# Fitting a nanobody to a response regulator domain

The surface this nanobody covers is a patch of helices and adjoining loops, where prolines, a valine and a tryptophan lie among polar and charged side chains. It belongs to a response regulatory domain-containing protein from Cytophagales.

Target sequence: MPKKLRSVVLIDDNETTIFLNNRLLTRLEVADNVLTFSRAEQAFDALWGTETAGAPAHGAPDLVFVDLKMPGMDGFEFLQRFNELPEPVRQQTVLTVLTTSMHAADTARVAQYPNIEYLSKPLTEEKMEKLLKKRF

Starting nanobody: QVQLQESGGGLVQPGGSLRLSCAASGSVSSINYMGWYRQVPGKERELVATISSNGRTYFADSARGRFTISRGNAKNTVYLQMNNLKPEDTAVYYCWSLRGFSLEGQTWGQGTQVTVSS

A model of the two together, with the target as the first chain:
């Protein structure tokens, strides 16, 4: 079994999705901390913003789930910002798109970035187990 | 504001070992990451290994299994232990540090030559 993660981040503007995924992650005891954000720009600033430079409270996240369609900064913009981080910073985090969209155009846009996982909603115990086994 | 000084390079035969050291000075308390890149003439610098302030390490595929990275007790010195060296490991090795998470927080050392040849 993989070691318990230090932190997992959920980014989705849908309150029901956040609640259900947080419950699942908590029940499976995947991580010491589960952080949730309804706005991608707030998540990015909390994890990699200038105010967190030096000593973020939980360290770099091990795993991030981000939805593609959100108001303000969307999931594609989040991916672009993440990809602009220095390589050593990016390598600390497994970034997973978790979305209802399975359109070929959306998957193709995400595939332009290295090492991004793409999962369909809903997040399930089976999907979590496969993801953890693959990347951890 | 941060200065990095490498040491430990040199000439070694294939299969040999070297230990590189990097000492950071100046504003060292805000460094999130330290590590090593290398550069062969005519090519881009490539990442070799990093260690975060909380001890988490990363290795490029070419280094994984052969190299280890560690910090000194004071957290402002980093070591790269290179084992089973190959001719393709010949390069200038640069110490690298990162304050924050953006490229403007980077600092580079002057480089130390590692040459692996029979």
């Amino acid at each position: 079994m993989p070691k318990k993660l230090r932190s997992v981040v959920l980014i989705d503007d849908n309150e029901t999705t956040i609640f259900l995924n947080n419950r699942l992650l908590t029940r499976l005891e995947v991580a010491d901390n589960v952080l949730t954000f309804s706005r991608a720009e707030q998540a990015f600033d909390a994890l990699w913003g200038t105010e967190t430079a030096g000593a973020p409270a939980h360290g770099a996240p091990d795993l991030v789930f981000v939805d593609l369609k959100m108001p303000g900064m969307d999931g594609f913009e989040f991916l672009q910002r993440f990809n602009e981080l220095p390589e050593p910073v990016r390598q600390q985090t497994v970034l997973t798109v978790l979305t209802t969209s399975m359109h070929a155009a959306d998957t193709a846009r995400v595939a332009q970035y290295p090492n991004i996982e793409y999962l369909s909603k809903p997040l399930t115990e089976e999907k979590m187990e496969k993801l953890l086994k693959k990347r951890f | 504001q941060v200065q990095l000084q490498e040491s430990g390079g040199g000439l070694v035969q294939p299969g040999g070992s070297l230990r590189l050291s990097c000492a950071a000075s100046g504003s060292v308390s805000s460094i999130n990451y330290m590590g090593w890149y290398r550069q062969v003439p005519g090519k881009e610098r490539e990442l070799v290994a990093t260690i975060s302030s909380n001890g988490r390490t990363y290795f490029a595929d070419s280094a994984r299994g052969r190299f280890t990275i560690s910090r000194g007790n004071a957290k402002n010195t980093v070591y790269l232990q290179m084992n089973n060296l190959k001719p393709e490991d010949t390069a200038v090795y640069y110490c690298w540090s990162l304050r924050g998470f953006s490229l403007e927080g980077q600092t580079w050392g002057q480089g130390t030559q590692v040459t692996v040849s029979s």

Residues are numbered sequentially along each chain, not by an antibody scheme. Every structure and binding change here comes from a structure prediction model's assessment of the interface, not from measurement. Each mutant is compared with the template, the best design up to that point.

## 1. What does Y58G do in CDR2?

Prediction: Affinity is about the same. The binder's Y58 rests against target Q91, whereas glycine only grazes Q91 and Q92. Elsewhere, binder Y37 meets target P88 and binder F59 makes a backbone hydrogen bond to Q91, which may offset the missing ring. The template stays.

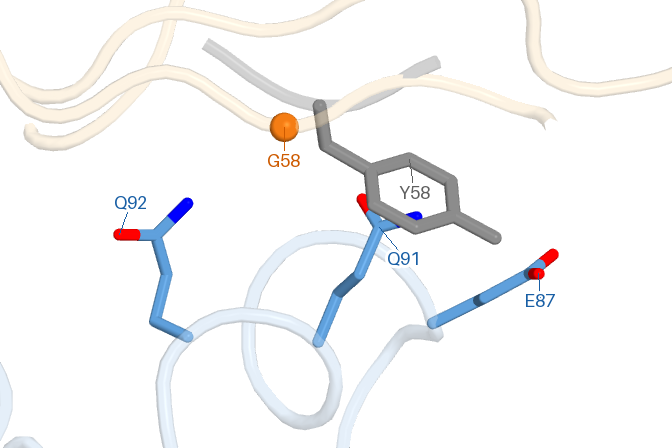
Y58G near target E87, Q91 and Q92, with the old side chain gray, the new one orange and target residues blue. The close-ups each come from a single predicted structure, whose polar contacts are dashed; the text follows the consensus of the predictions, so the two can differ.

## 2. How does N54D fare in CDR2?

Prediction: Affinity is higher. Asparagine hardly reaches target R6, but the similarly sized, negative aspartate forms a salt bridge with it, the likely source of the gain. Binder R56 also settles against R6, while binder F101 loses target P56. N54D joins the template.

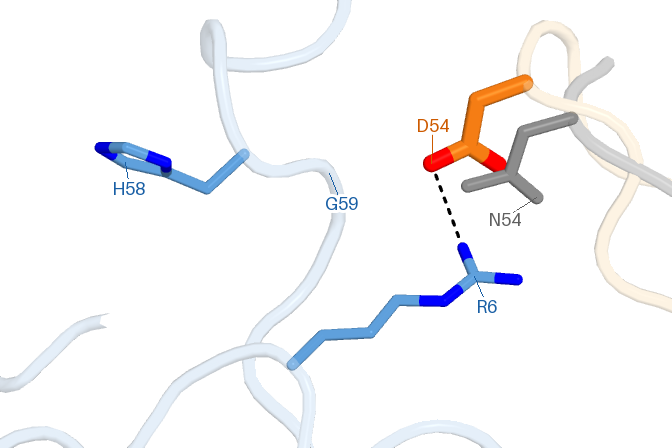
N54D with target R6, H58 and G59.

## 3. What about S53V, next door?

Prediction: Binding is essentially unchanged. Serine brushes target A55, and valine brushes target P56. The greasier side chain seems to find too little surface to bury, and it is not kept.

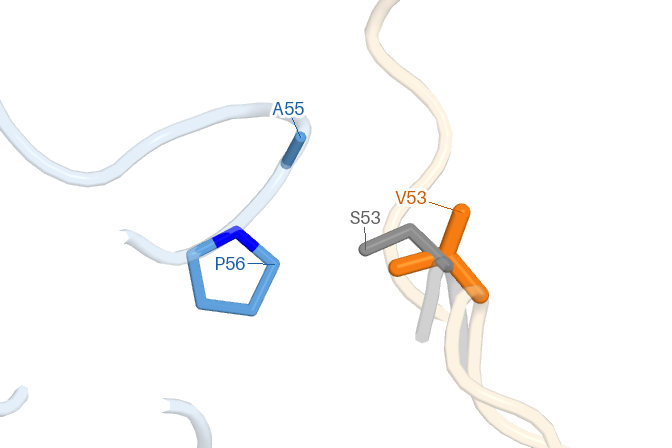
S53V beside target A55 and P56.

## 4. What happens with F101Y in CDR3?

Prediction: Affinity holds level. Both rings lie against target W48 and V89, and tyrosine also reaches T52. The hydroxyl appears to be tolerated without adding much, so the template keeps phenylalanine.

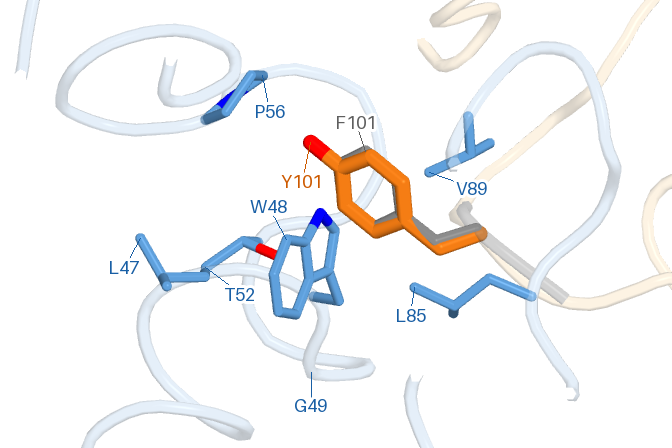
F101Y among target residues including W48, T52 and V89.

## 5. And F101R at the same position?

Prediction: This mutant is far less likely to bind. Phenylalanine sits on target W48 and V89, but with arginine the model finds no reliable placement for the nanobody. A charge plausibly suits this hydrophobic spot poorly, and the substitution is dropped.

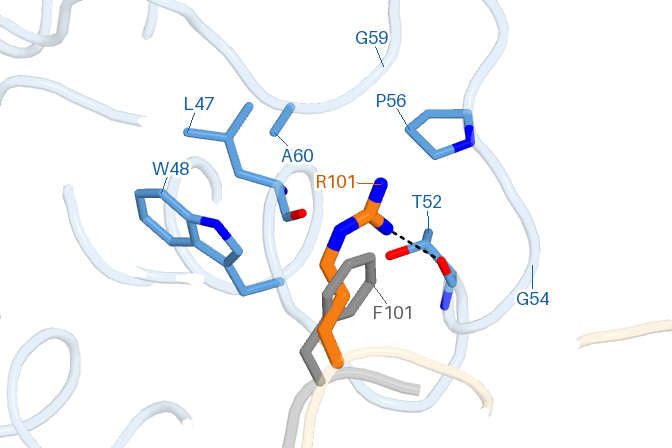
F101R with target L47, W48 and nearby residues.

## 6. How do Y33M, R56N and F101L work together?

Prediction: Affinity is lower for this mutant, which alters all three CDRs. Methionine keeps Y33's contacts with target V89 and Q92 and adds P88, while leucine still covers W48 and V89. Asparagine gives up R56's salt bridge to target D62 and hydrogen bond to the A60 backbone. That loss may matter, but the three effects cannot be separated. None is kept.

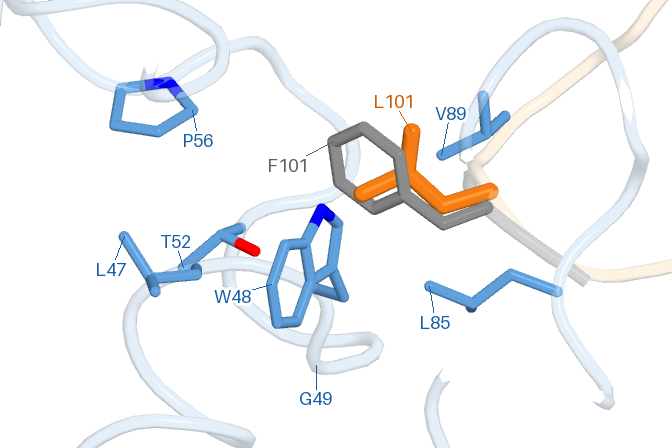
F101L near target W48 and V89.

## 7. What does R56W do in CDR2?

Prediction: Affinity rises. Arginine pairs with target D62 but also sits close to the like-charged R6. Tryptophan trades those contacts for packing on target Q91 and Q92, and binder Y33 gains contact with P88 and a hydrogen bond to Q92.

A broad ring can lie along glutamine side chains, so better packing and relief from repulsion may both contribute. R56W enters the template.

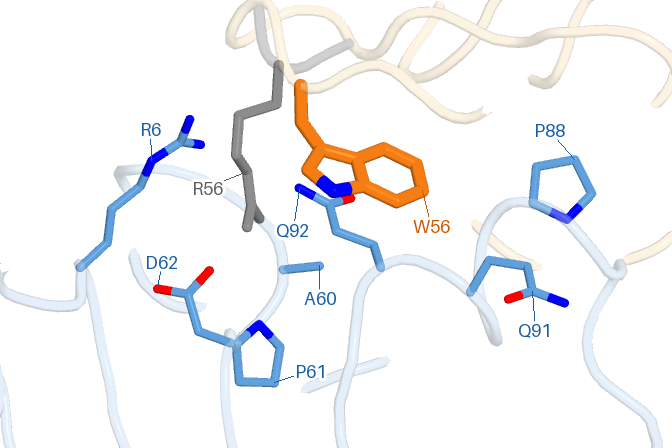
R56W with target R6, D62, Q91 and Q92.

## 8. How does D54E compare?

Prediction: Affinity is much lower. Aspartate forms a salt bridge with target R6, whereas the glutamate mutant has no dependable pose. The charge is the same, and neutral asparagine was tolerated, so the extra length may be the problem. D54 stays.

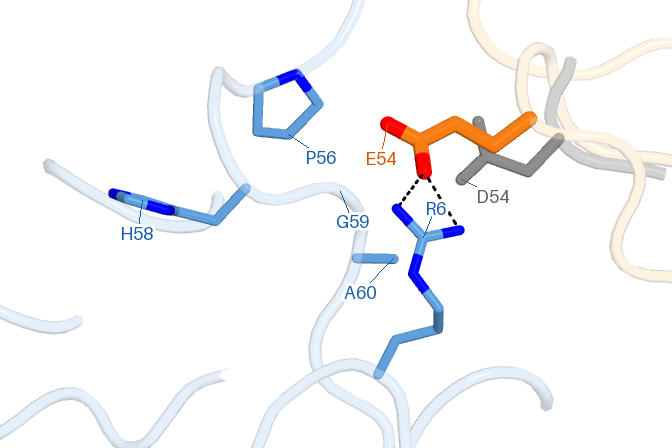
D54E near target R6, H58 and G59.

## 9. What about S30G in CDR1?

Prediction: Binding is about as likely as before. Neither serine nor glycine makes a lasting contact with the target, which fits the flat result. The template is unchanged.

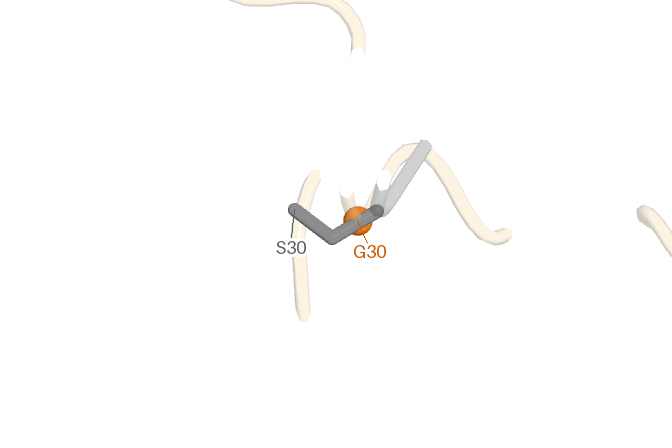
S30G, with no target residue close enough to draw.

## 10. What does F101Y do now that W56 is present?

Prediction: Affinity again stays about level. Tyrosine covers target W48 and V89 just as phenylalanine does, suggesting that the shared ring does the work. The substitution is not adopted here.

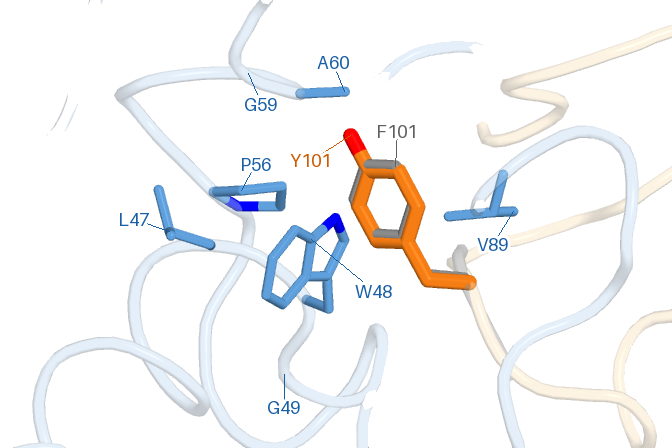
F101Y with target L47, W48 and V89.

## 11. How do Y33V, Y58S and L98N fare together?

Prediction: Binding becomes far less likely with these substitutions, one in each CDR. In the template, Y33 lies on target P88, V89 and Q92, Y58 on Q91, and L98 on P86. The mutant yields no trustworthy pose.

Shrinking two rings and making a leucine polar probably strips away too much packing, though no single substitution can be blamed. The template stands.

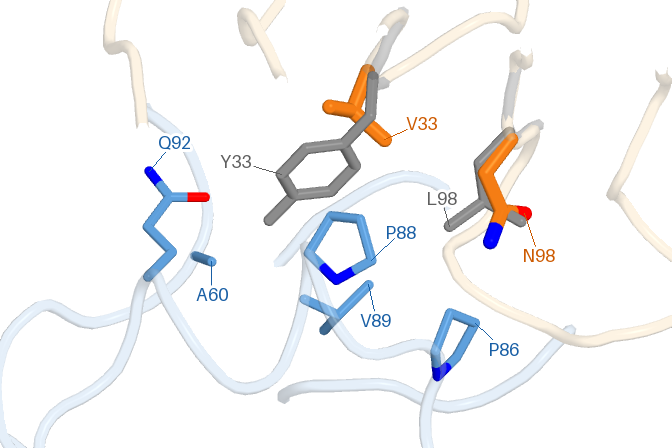
Y33V and L98N laid onto the template's pose, near target P86, P88, V89 and Q92.

## 12. What comes of combining S30G, F101Y and L103P?

Prediction: Affinity is higher. In CDR1, G30 remains out of contact. In CDR3, Y101 retains target W48 and V89, and proline sits on target P86 as leucine did. The contacts therefore do not explain the gain.

S30G and F101Y were each neutral on this template, which hints at L103P, perhaps through a stiffer loop. It is untested alone, however, and the combination may be what counts. All three are carried forward.

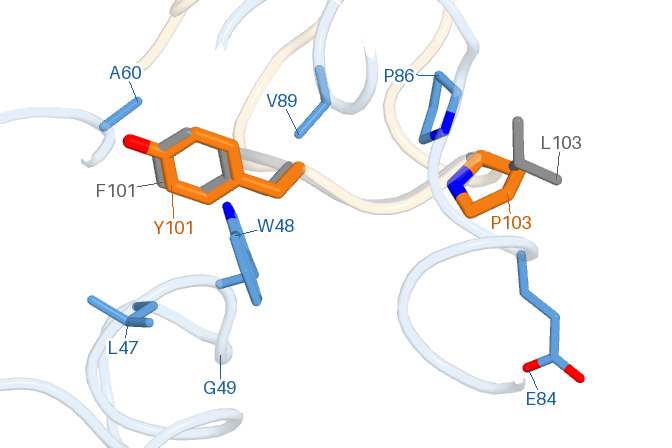
F101Y and L103P near target W48, P86 and V89.

## 13. What does T57R do in CDR2?

Prediction: Affinity drops sharply. Threonine has no consistent contact with the target, yet with arginine the model cannot settle on a pose. The contacts offer no explanation, though a long, charged side chain might disturb the loop between binder W56 and Y58. T57 remains.

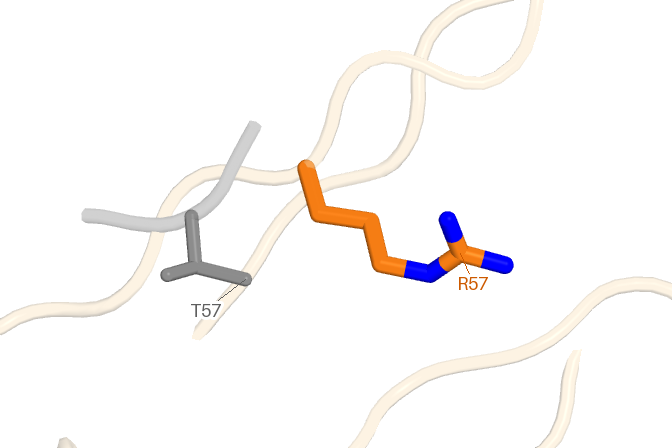
T57R, with no target residue near enough to show.

## 14. What about Y33H, Y58T and Y101M together?

Prediction: The mutant, with a tyrosine replaced in each CDR, is much less likely to bind. Threonine still meets target Q91, and methionine still meets W48 and V89. Histidine only skims P88, V89 and Q92, without Y33's hydrogen bond to Q92. That makes position 33 a suspect, although it is not isolated. The template keeps its tyrosines.

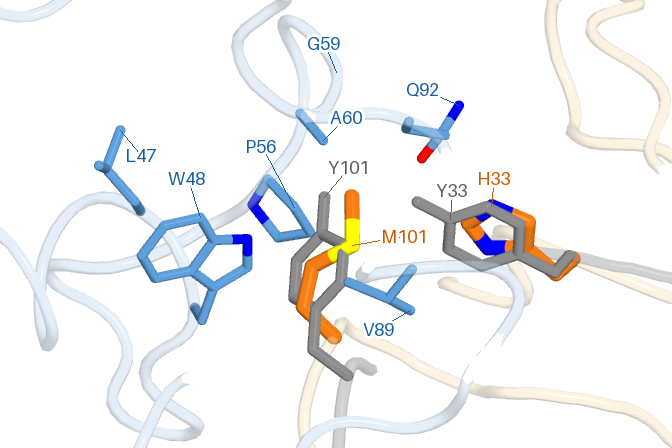
Y33H and Y101M with target W48, V89 and Q92.

## 15. How do W56R, Y101F and P103S compare?

Prediction: Affinity is far lower. In CDR2, arginine regains the salt bridge to target D62 and hydrogen bonds to A60 and Q92, but it is back beside R6, and tryptophan's packing is gone. Binder Y33 loses its hydrogen bond to Q92.

In CDR3, phenylalanine keeps target W48 and V89 and adds T52 and P56, while serine scarcely reaches P86. The earlier single substitutions make W56R a likelier cause than Y101F, and P103S may add to the loss. None is kept.

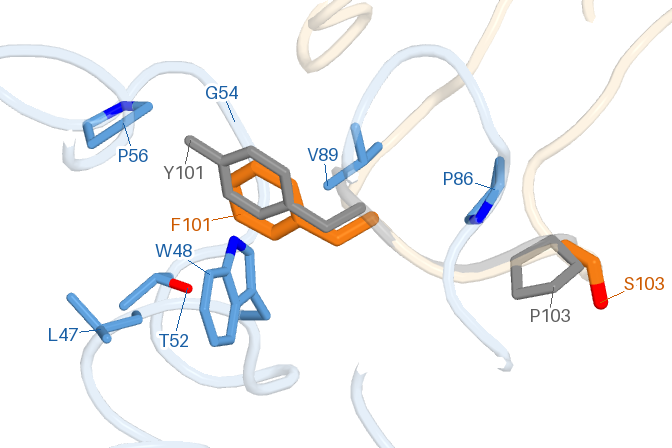
Y101F and P103S near target W48, P86 and V89.

## What this target wants

The best design is mutant 12, carrying S30G, N54D, R56W, F101Y and L103P. Its predicted affinity is much higher than the starting nanobody's, and the model is moderately confident in its interface.

Final nanobody: QVQLQESGGGLVQPGGSLRLSCAASGSVSGINYMGWYRQVPGKERELVATISSDGWTYFADSARGRFTISRGNAKNTVYLQMNNLKPEDTAVYYCWSLRGYSPEGQTWGQGTQVTVSS

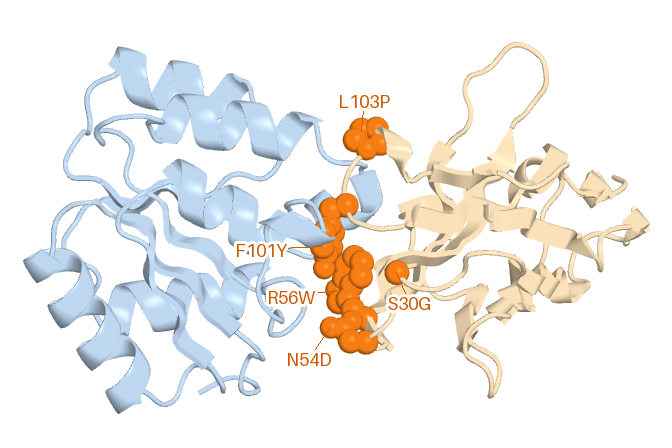
The whole final complex, with the target pale blue, the binder pale orange and side chains that differ from the start as orange spheres.

The predictions favor aromatic and hydrophobic cover over the target's stretch from P86 to Q92. Binder L98 and P103 meet P86, while L47, T50 and W96 gather on P88. Binder Y33 spans P88, V89 and Q92 and hydrogen bonds to Q92. Tryptophan is preferred to arginine at binder position 56, where it lies on Q91 and Q92. Y58 also meets Q91, although its ring was dispensable in the starting design.

Target W48 and V89 are well served by phenylalanine or tyrosine at binder position 101. Target R6 favors a short acidic partner, aspartate, at position 54. The changes to avoid, by the model, are glutamate at 54, arginine at 57 or 101, and replacing several of the large packing side chains at once, especially in combinations that remove Y33.